Interviewer: The antibody Fv covers a patch of an MqsA family antitoxin from the Telluria group, made of cysteine-bearing loops, a strand and the helix that follows it.

The target sequence is MDGKQKPPSSSDSTTSPSSSSPSTLFDARCAYCGEAGLEVRRVTRHFGRNEHLLLIENIPLYHCPHCAADYFSAQTMHEIERIKSQRLTLAVPRSVPIAEFRS

The starting heavy and light chains are VH: QVQLKESGPGLVQPSQTLSLTCTVSGFSLTDQGVNWVRQATGRGLEWMGGVIPLGKTKYNSALKSRLTITRDTSKSQVFLKMHSLQSEDTATYYCARRHIDDDGFVIAFDAWGQGTTVTVSS VL: DIQMTQSPASLSASLGETVTIECRASEDTNGFLAWYQQKPGKSPQLLIYNAAFLYTGVPSRFSGSGSGTQYSLKINSLQSEDVASYFCQHYFFVPLTFGGGTKLELK

Co-folded model of the target and the binder:
């Protein structure tokens, strides 16, 4: 193992694999436990409330099979904040049906 | 509210074993990790090791041969044992939380105990 | 292991000044870089994580920047309560390592 750590590489993900099968395409070490074998999953997260709700889809989430950590890379975290701050230009409005649960 | 508190002896003799306890509240050890960090007077901070939510432990390689970290999740306690103490082990010992928040952001040490000072008399 | 080199080791500044503390890593930390403040007799307190994210409750006069192997902490408009030691730390992977610290004093 060389002494230099690499972030996960997008060059190994030019093909769109099934979302049900995580891939160990990266040689990066887990930011939490340090073990190799990170897996990438694509997730949707919501931010804000009510009329200010924002959904961000297709966010790359790292999963470590050794420590079960699920986390975003620092670059992904900054991109999430950029999207939140520029939502008027980056988000596309869509209608979402909302149902209320009756007690 | 998250709290951590270190406890243990303040004075030990060389070659003895140090035993420290970190008692936590406001979070579960099955959800978040706890680490030990020490600081000799007027010096930098040294990460010693830690335990993650699944129970696996990681150690600073310089200390690994004499350091054991364990936990009791039902008592919300993390333990440190370090054998073969020497005068350079005199330090303030902290436990600190490290976790991933609900949004998936890796958080550094965002909660620390007050620290417990251990003096190794020669 | 990633070694953290912090500069300067000590710094004197006047109230209202802007100060900058530097932190260099021996390897890319992928942005997993934190800054801590430690006042005498107290435990460290988190200021900045992920290089530039301000931790809850930290005054906005603190800011972090940098990427890769080079990071900075900036304190705008220095206040008397900012007299402390400051440490950078990477948390990319174990072992976690801290910079040697910067002691900030008032002139």
């Amino acid at each position: 193992m060389d002494g230099k750590q690499k972030p996960p590489s997008s060059s190994d993900s030019t093909t769109s694999p099934s979302s049900s099968s995580p891939s160990t395409l990266f040689d990066a070490r887990c930011a939490y436990c340090g073990e190799a074998g990170l897996e990438v999953r694509r997730v949707t997260r919501h931010f804000g409330r009510n009329e200010h709700l924002l959904l961000i889809e297709n966010i790359p989430l790292y999963h470590c099979p050794h420590c079960a950590a699920d986390y975003f890379s620092a670059q992904t975290m900054h991109e999430i904040e950029r999207i939140k701050s520029q939502r008027l230009t980056l988000a596309v409005p869509r209608s979402v049906p909302i149902a209320e649960f009756r007690s | 509210q998250v709290q951590l508190k270190e406890s243990g002896p303040g004075l030990v003799q060389p070659s003895q074993t140090l035993s420290l306890t970190c008692t936590v509240s406001g979070f579960s050890l099955t959800d978040q990790g706890v680490n030990w960090v020490r600081q000799a007077t007027g010096r930098g901070l040294e990460w010693m090791g830690g335990v993650i939510p699944l129970g696996k432990t990681k150690y600073n390689s310089a200390l690994k041969s004499r350091l054991t970290i364990t936990r009791d999740t039902s008592k919300s306690q993390v333990f440190l044992k370090m054998h073969s103490l020497q005068s350079e082990d005199t330090a303030t010992y902290y436990c600190a939380r490290r976790h991933i928040d609900d949004d998936g952001f890796v958080i550094a040490f965002d909660a620390w105990g007050q620290g417990t000072t251990v003096t190794v008399s020669s | 292991d990633i070694q953290m080199t912090q500069s300067p080791a000590s710094l004197s500044a006047s109230l209202g000044e802007t100060v900058t503390i530097e932190c260099r890593a021996s390897e890319d930390t992928n942005g997993f870089l934190a800054w801590y403040q430690q006042k005498p007799g107290k435990s460290p307190q988190l200021l900045i994580y992920n290089a530039a994210f301000l931790y809850t409750g930290v005054p906005s006069r603190f800011s972090g920047s940098g990427s890769g192997t080079q990071y900075s902490l900036k304190i705008n408009s220095l206040q008397s309560e900012d007299v402390a030691s400051y440490f950078c730390q990477h948390y990319f992977f174990v072992p976690l390592t801290f910079g040697g610290g910067t002691k900030l004093e008032l002139k």

What lies behind the outcomes?

Designer: Every structure and effect is computed, and none is confirmed by experiment. Numbering runs sequentially along each chain, and binder residues are marked heavy or light. Each step is compared with the parent, the best design so far.

Interviewer: What does heavy R98N do?

Designer: It gives a predicted loss. The arginine in CDR-H3 hydrogen bonds to the backbone of target A31 and Y32 and lies against Y32. Asparagine only grazes Y32, probably because it lacks the reach.

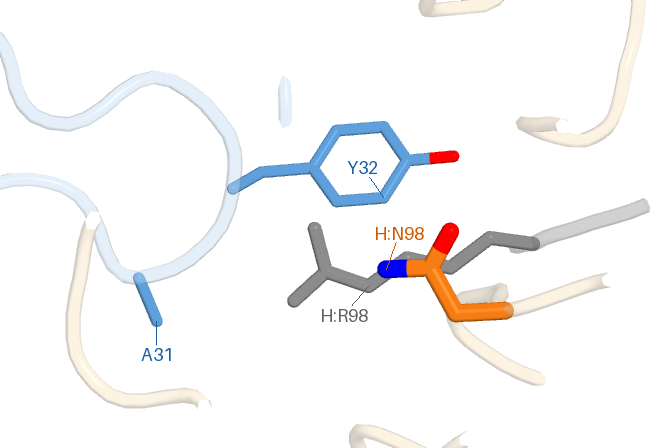
Heavy R98N beside target A31 and Y32, with the old side chain gray, the new one orange and the target blue. Each close-up shows one of several predicted models, with close polar atoms joined by dashes; only those that persist from model to model count as bonds in the text.

Interviewer: And light F32K, in CDR-L1?

Designer: Computed binding drops sharply. The phenylalanine rests on target A31, Y71 and S73, while the lysine variant has no reliable pose. A flexible, charged chain seems a poor substitute for that ring.

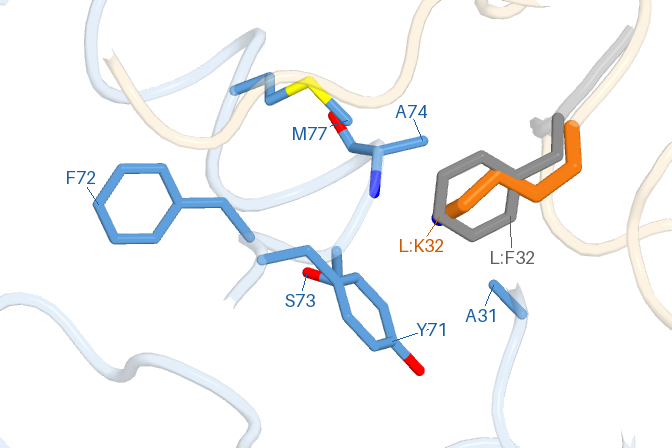
Light F32K, laid onto the parent's pose, near target A31, Y71, S73 and their neighbours.

Interviewer: How about light N50S, in CDR-L2?

Designer: Predicted affinity is essentially unchanged. Serine keeps the packing on target M77 and the backbone hydrogen bond to H78, and light Y49 also meets M77. Either small polar residue appears to fit, and the parent stays.

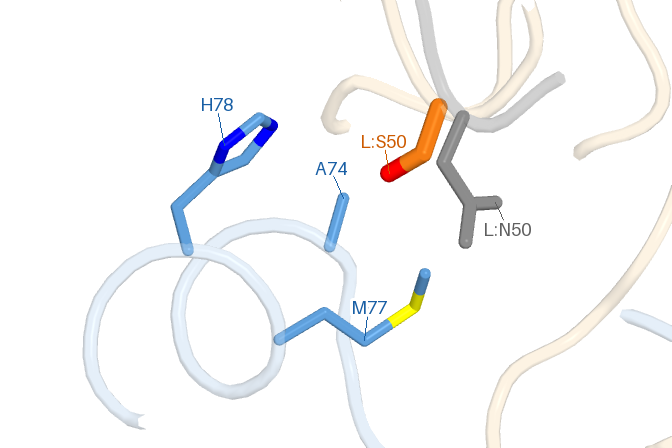
Light N50S with target A74, M77 and H78.

Interviewer: What happens with heavy V106L?

Designer: It is a predicted gain and becomes the parent. Valine in CDR-H3 contacts target Y71, whereas leucine reaches A31, and heavy K56 gains a salt bridge to target E35. The longer hydrophobic side chain may seat the loop better.

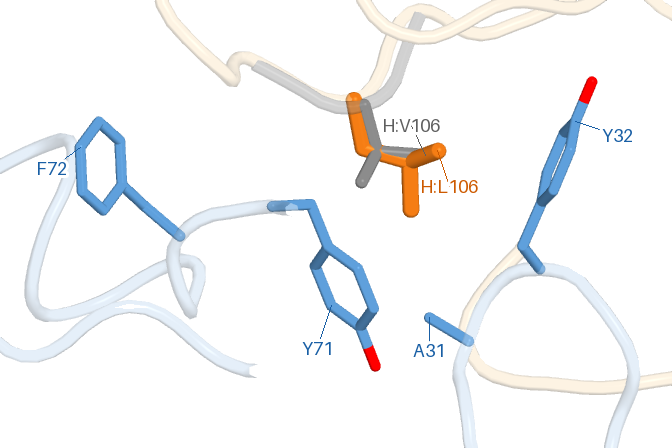
Heavy V106L among target A31, Y32, Y71 and F72.

Interviewer: And next door, heavy F105L?

Designer: Computed binding goes down. Phenylalanine spans target F72, M77 and I80, but leucine keeps only M77. The pose shifts, and light F32 and light N50 lose packing on the target helix. This hydrophobic patch seems to need the larger ring.

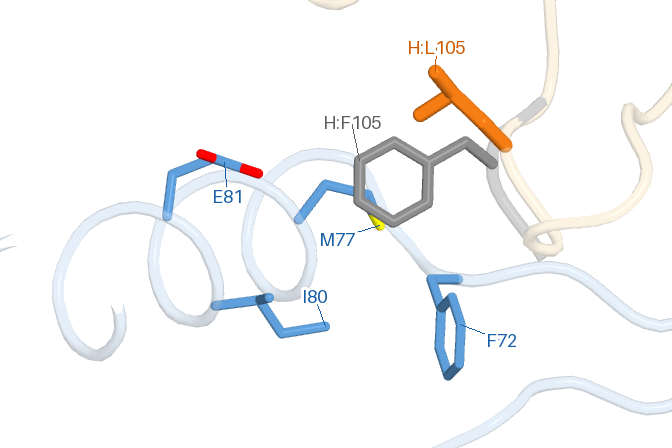
Heavy F105L facing target F72, M77, I80 and E81.

Interviewer: What about heavy G33K, in CDR-H1?

Designer: Predicted affinity holds level, so glycine stays. Its backbone hydrogen bond to target Y32 gives way to a faint touch. Nearby, heavy K56 trades its salt bridge for a hydrogen bond to the backbone of target H66, one of several exchanges that may cancel out.

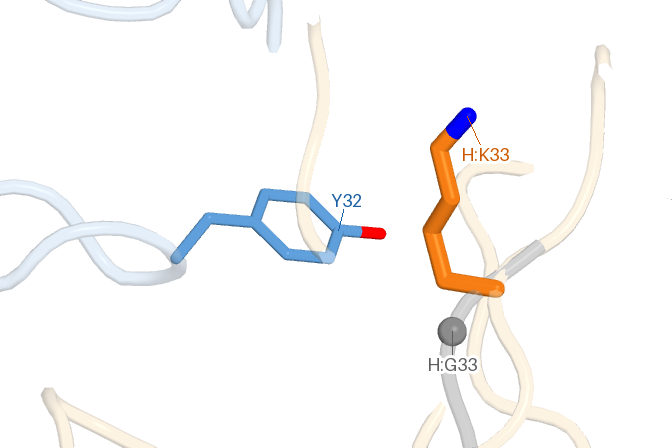
Heavy G33K next to target Y32.

Interviewer: This step combines heavy K56I, light N30K and light F92K. What follows?

Designer: Together they are expected to enhance affinity, and all enter the parent. Heavy position 56, in CDR-H2, swaps its salt bridge with target E35 for packing on C67, which suits isoleucine. Light position 30 still just brushes target A74, and light position 92 stays loosely near C30 and A31, now also R29. No single replacement can take the credit.

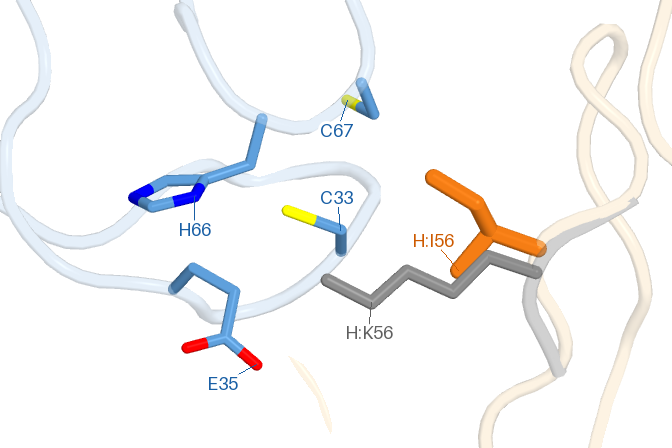
Heavy K56I near target C33, E35, H66 and C67.

Interviewer: How does heavy G33K fare on this parent?

Designer: Here predicted affinity is lower. Glycine skims target Y32, while lysine finds no stable partner. Heavy R98 loses its backbone hydrogen bond to Y32, and heavy I100 leaves target A69 and D70. Lysine seems to disturb its neighbours in both settings, this time without compensation.

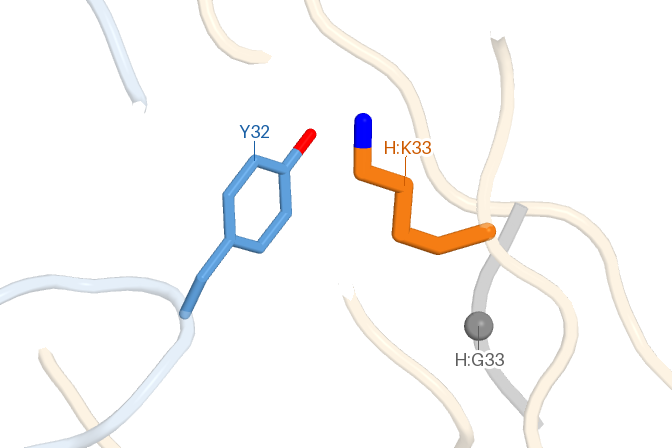
Heavy G33K and target Y32.

Interviewer: What of heavy R98E, heavy I100R and light G31S together?

Designer: The result is a large predicted loss. In the parent, heavy R98 bonds to the backbone of target A31, heavy I100 lies across target Y32, A69, D70 and Y71, and light G31 grazes target A74. The variant has no dependable pose. Reversing one charge and putting another in a packed site could both hurt, but their effects are inseparable.

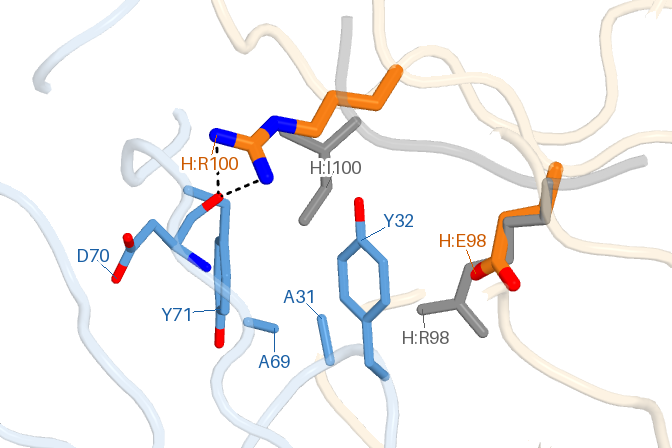
Heavy I100R and heavy R98E with target A31, Y32, A69, D70 and Y71.

Interviewer: And heavy K58V, in CDR-H2?

Designer: Computed binding barely moves, and the parent stays. Valine keeps the packing on target C33 but gives up the hydrogen bond to its backbone and the salt bridge to E35. Those polar contacts apparently add little.

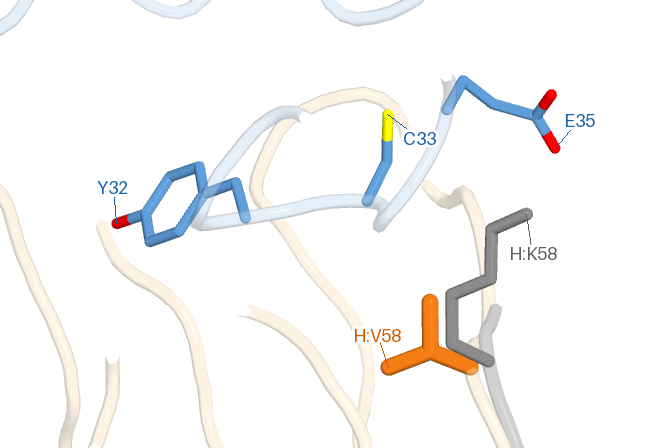
Heavy K58V near target Y32, C33 and E35.

Interviewer: What does heavy H99Y bring?

Designer: It is expected to reduce affinity. Both residues only brush target Y32, but heavy I100 loses contact with target A69. The larger ring may nudge CDR-H3, though the contacts explain little.

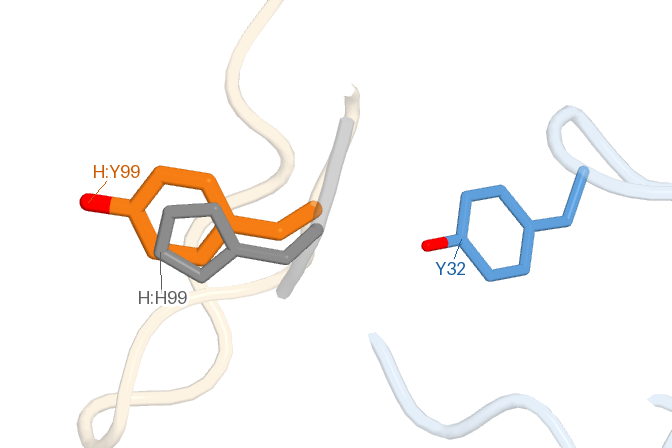
Heavy H99Y alongside target Y32.

Interviewer: And light F93K, in CDR-L3?

Designer: Predicted affinity falls. Phenylalanine lies against target R29, whereas lysine makes no lasting contact. The pose shifts and light V94 loses its backbone hydrogen bond to R29. Arginine can stack on a ring but would tend to repel lysine.

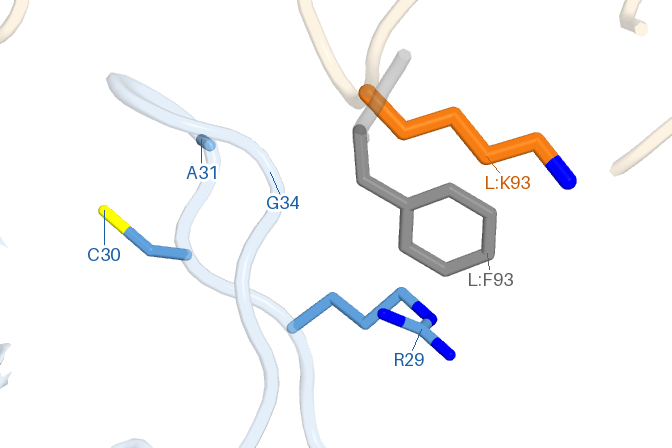
Light F93K with target R29, C30, A31 and G34.

Interviewer: What about light F93Y?

Designer: The prediction is about even, so phenylalanine stays. Tyrosine also rests on target R29, consistent with the ring being what matters, although heavy L106 loses contact with target Y32.

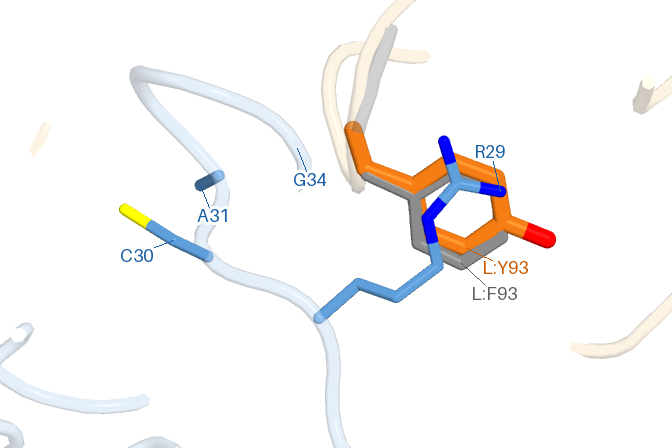
Light F93Y with target R29, C30, A31 and G34.

Interviewer: How do heavy I100S, heavy L106V and light F53W do together?

Designer: Computed binding goes down steeply, and no trustworthy pose emerges. In the parent, both heavy residues contact target Y32 and Y71, and light F53 in CDR-L2 covers target M77, H78 and E81. Shrinking the first two may remove support, or tryptophan may crowd the helix; this step cannot say which.

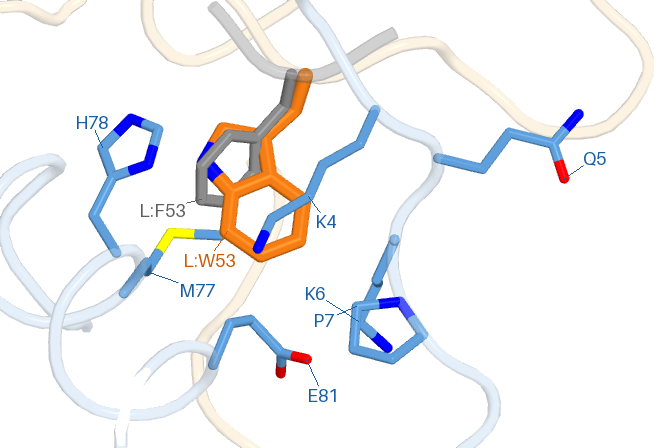
Light F53W near target M77, H78, E81 and residues K4 to P7.

Interviewer: What comes of heavy D103K, in CDR-H3?

Designer: Predicted affinity is higher, making this the parent. Aspartate merely sits against target F47. Lysine keeps that contact and adds hydrogen bonds with R45 and the backbone of H46, while light Y49 meets target M77. Its length and donor group probably suit the backbone of this strand.

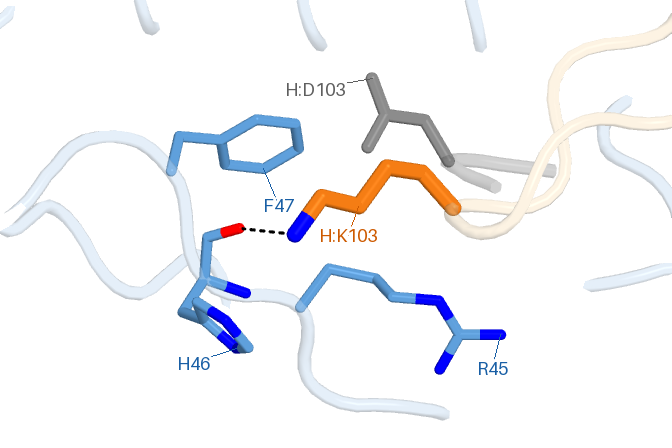
Heavy D103K beside target R45, H46 and F47.

Interviewer: And light F93Y on that parent?

Designer: Computed binding is much the same, and it is not kept. Either ring lies on target R29, and the hydroxyl offers no evident benefit.

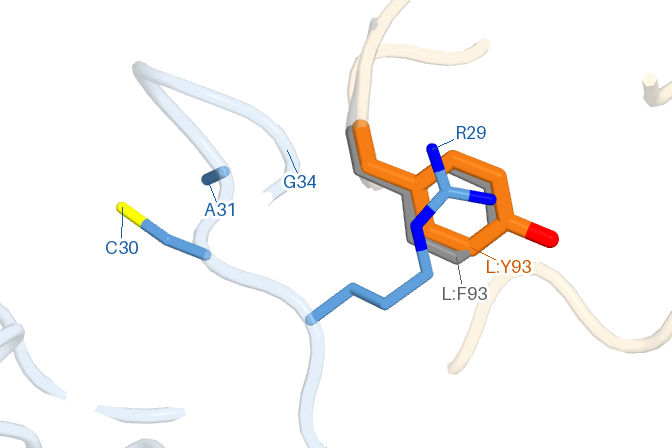
Light F93Y, with the old binder laid onto the new pose, near target R29, C30, A31 and G34.

Interviewer: What about light K30F, light F32I and light F93W?

Designer: They amount to a predicted loss. Tryptophan adds target D27 to the R29 contact, and the new phenylalanine only skims D27 and A74. Isoleucine gives up the packing on target Y71, S73 and A74, and heavy L106 also leaves Y71. Losing the light F32 ring is a plausible cause, but it is not isolated.

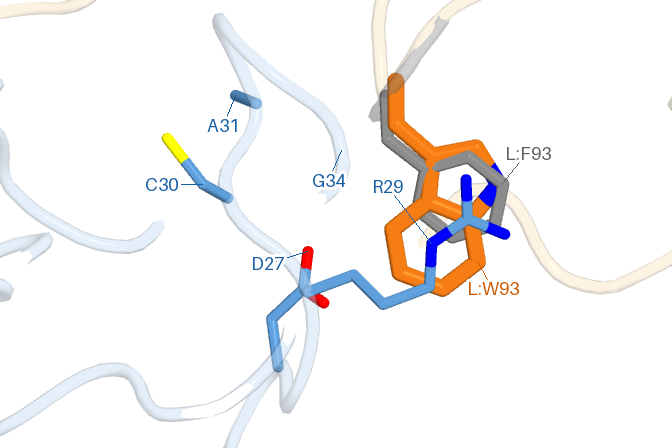
Light F93W among target D27, R29, C30, A31 and G34.

Interviewer: And heavy I100T?

Designer: There is no clear predicted change, so isoleucine stays. Threonine keeps target Y71 but loses packing on Y32, A69 and D70. A new hydrogen bond to Y32 may compensate.

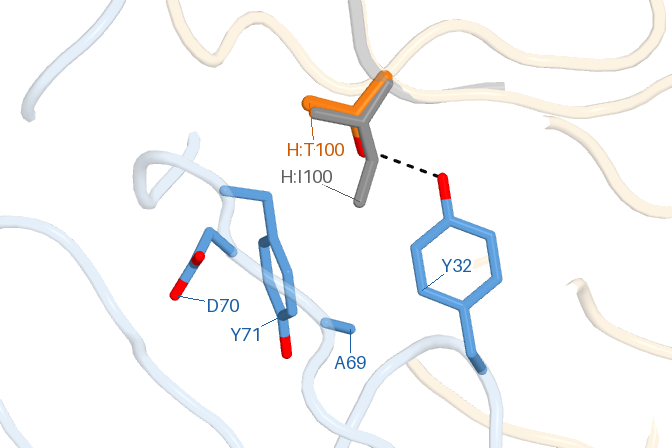
Heavy I100T with target Y32, A69, D70 and Y71.

Interviewer: Which design is best overall?

Designer: The one carrying heavy K56I, D103K and V106L with light N30K and F92K. Its predicted affinity is far higher than the start's, and its modelled interface is confident.

Its sequences are VH: QVQLKESGPGLVQPSQTLSLTCTVSGFSLTDQGVNWVRQATGRGLEWMGGVIPLGITKYNSALKSRLTITRDTSKSQVFLKMHSLQSEDTATYYCARRHIDDKGFLIAFDAWGQGTTVTVSS VL: DIQMTQSPASLSASLGETVTIECRASEDTKGFLAWYQQKPGKSPQLLIYNAAFLYTGVPSRFSGSGSGTQYSLKINSLQSEDVASYFCQHYKFVPLTFGGGTKLELK

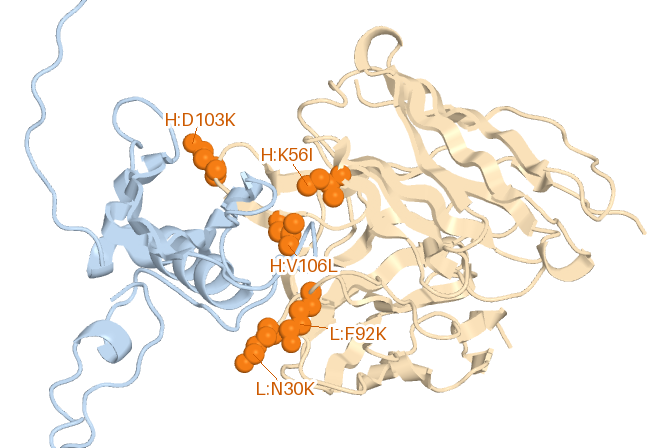
The final complex, with the target pale blue, the binder pale orange and side chains that differ from the start as orange spheres.

Interviewer: So what does this target want from a binder?

Designer: The predictions favor aromatic rings at heavy 105, against target F72, M77 and I80; at light 32, against target Y71 and S73; and at light 93, against target R29. They favor long hydrogen bond donors that reach the target backbone, arginine at heavy 98 and lysine at heavy 103. Around target Y32 and Y71, they prefer leucine to valine at heavy 106 and accept isoleucine or threonine at heavy 100. Isoleucine at heavy 56 fits against target C67, though its support comes from a combined step.

Light 50 tolerates serine and heavy 58 valine, and salt bridges to target E35 look dispensable. The predictions argue against lysine in place of the light 32 or 93 rings, smaller side chains at heavy 98 or 105, and added bulk at heavy 33 or 99.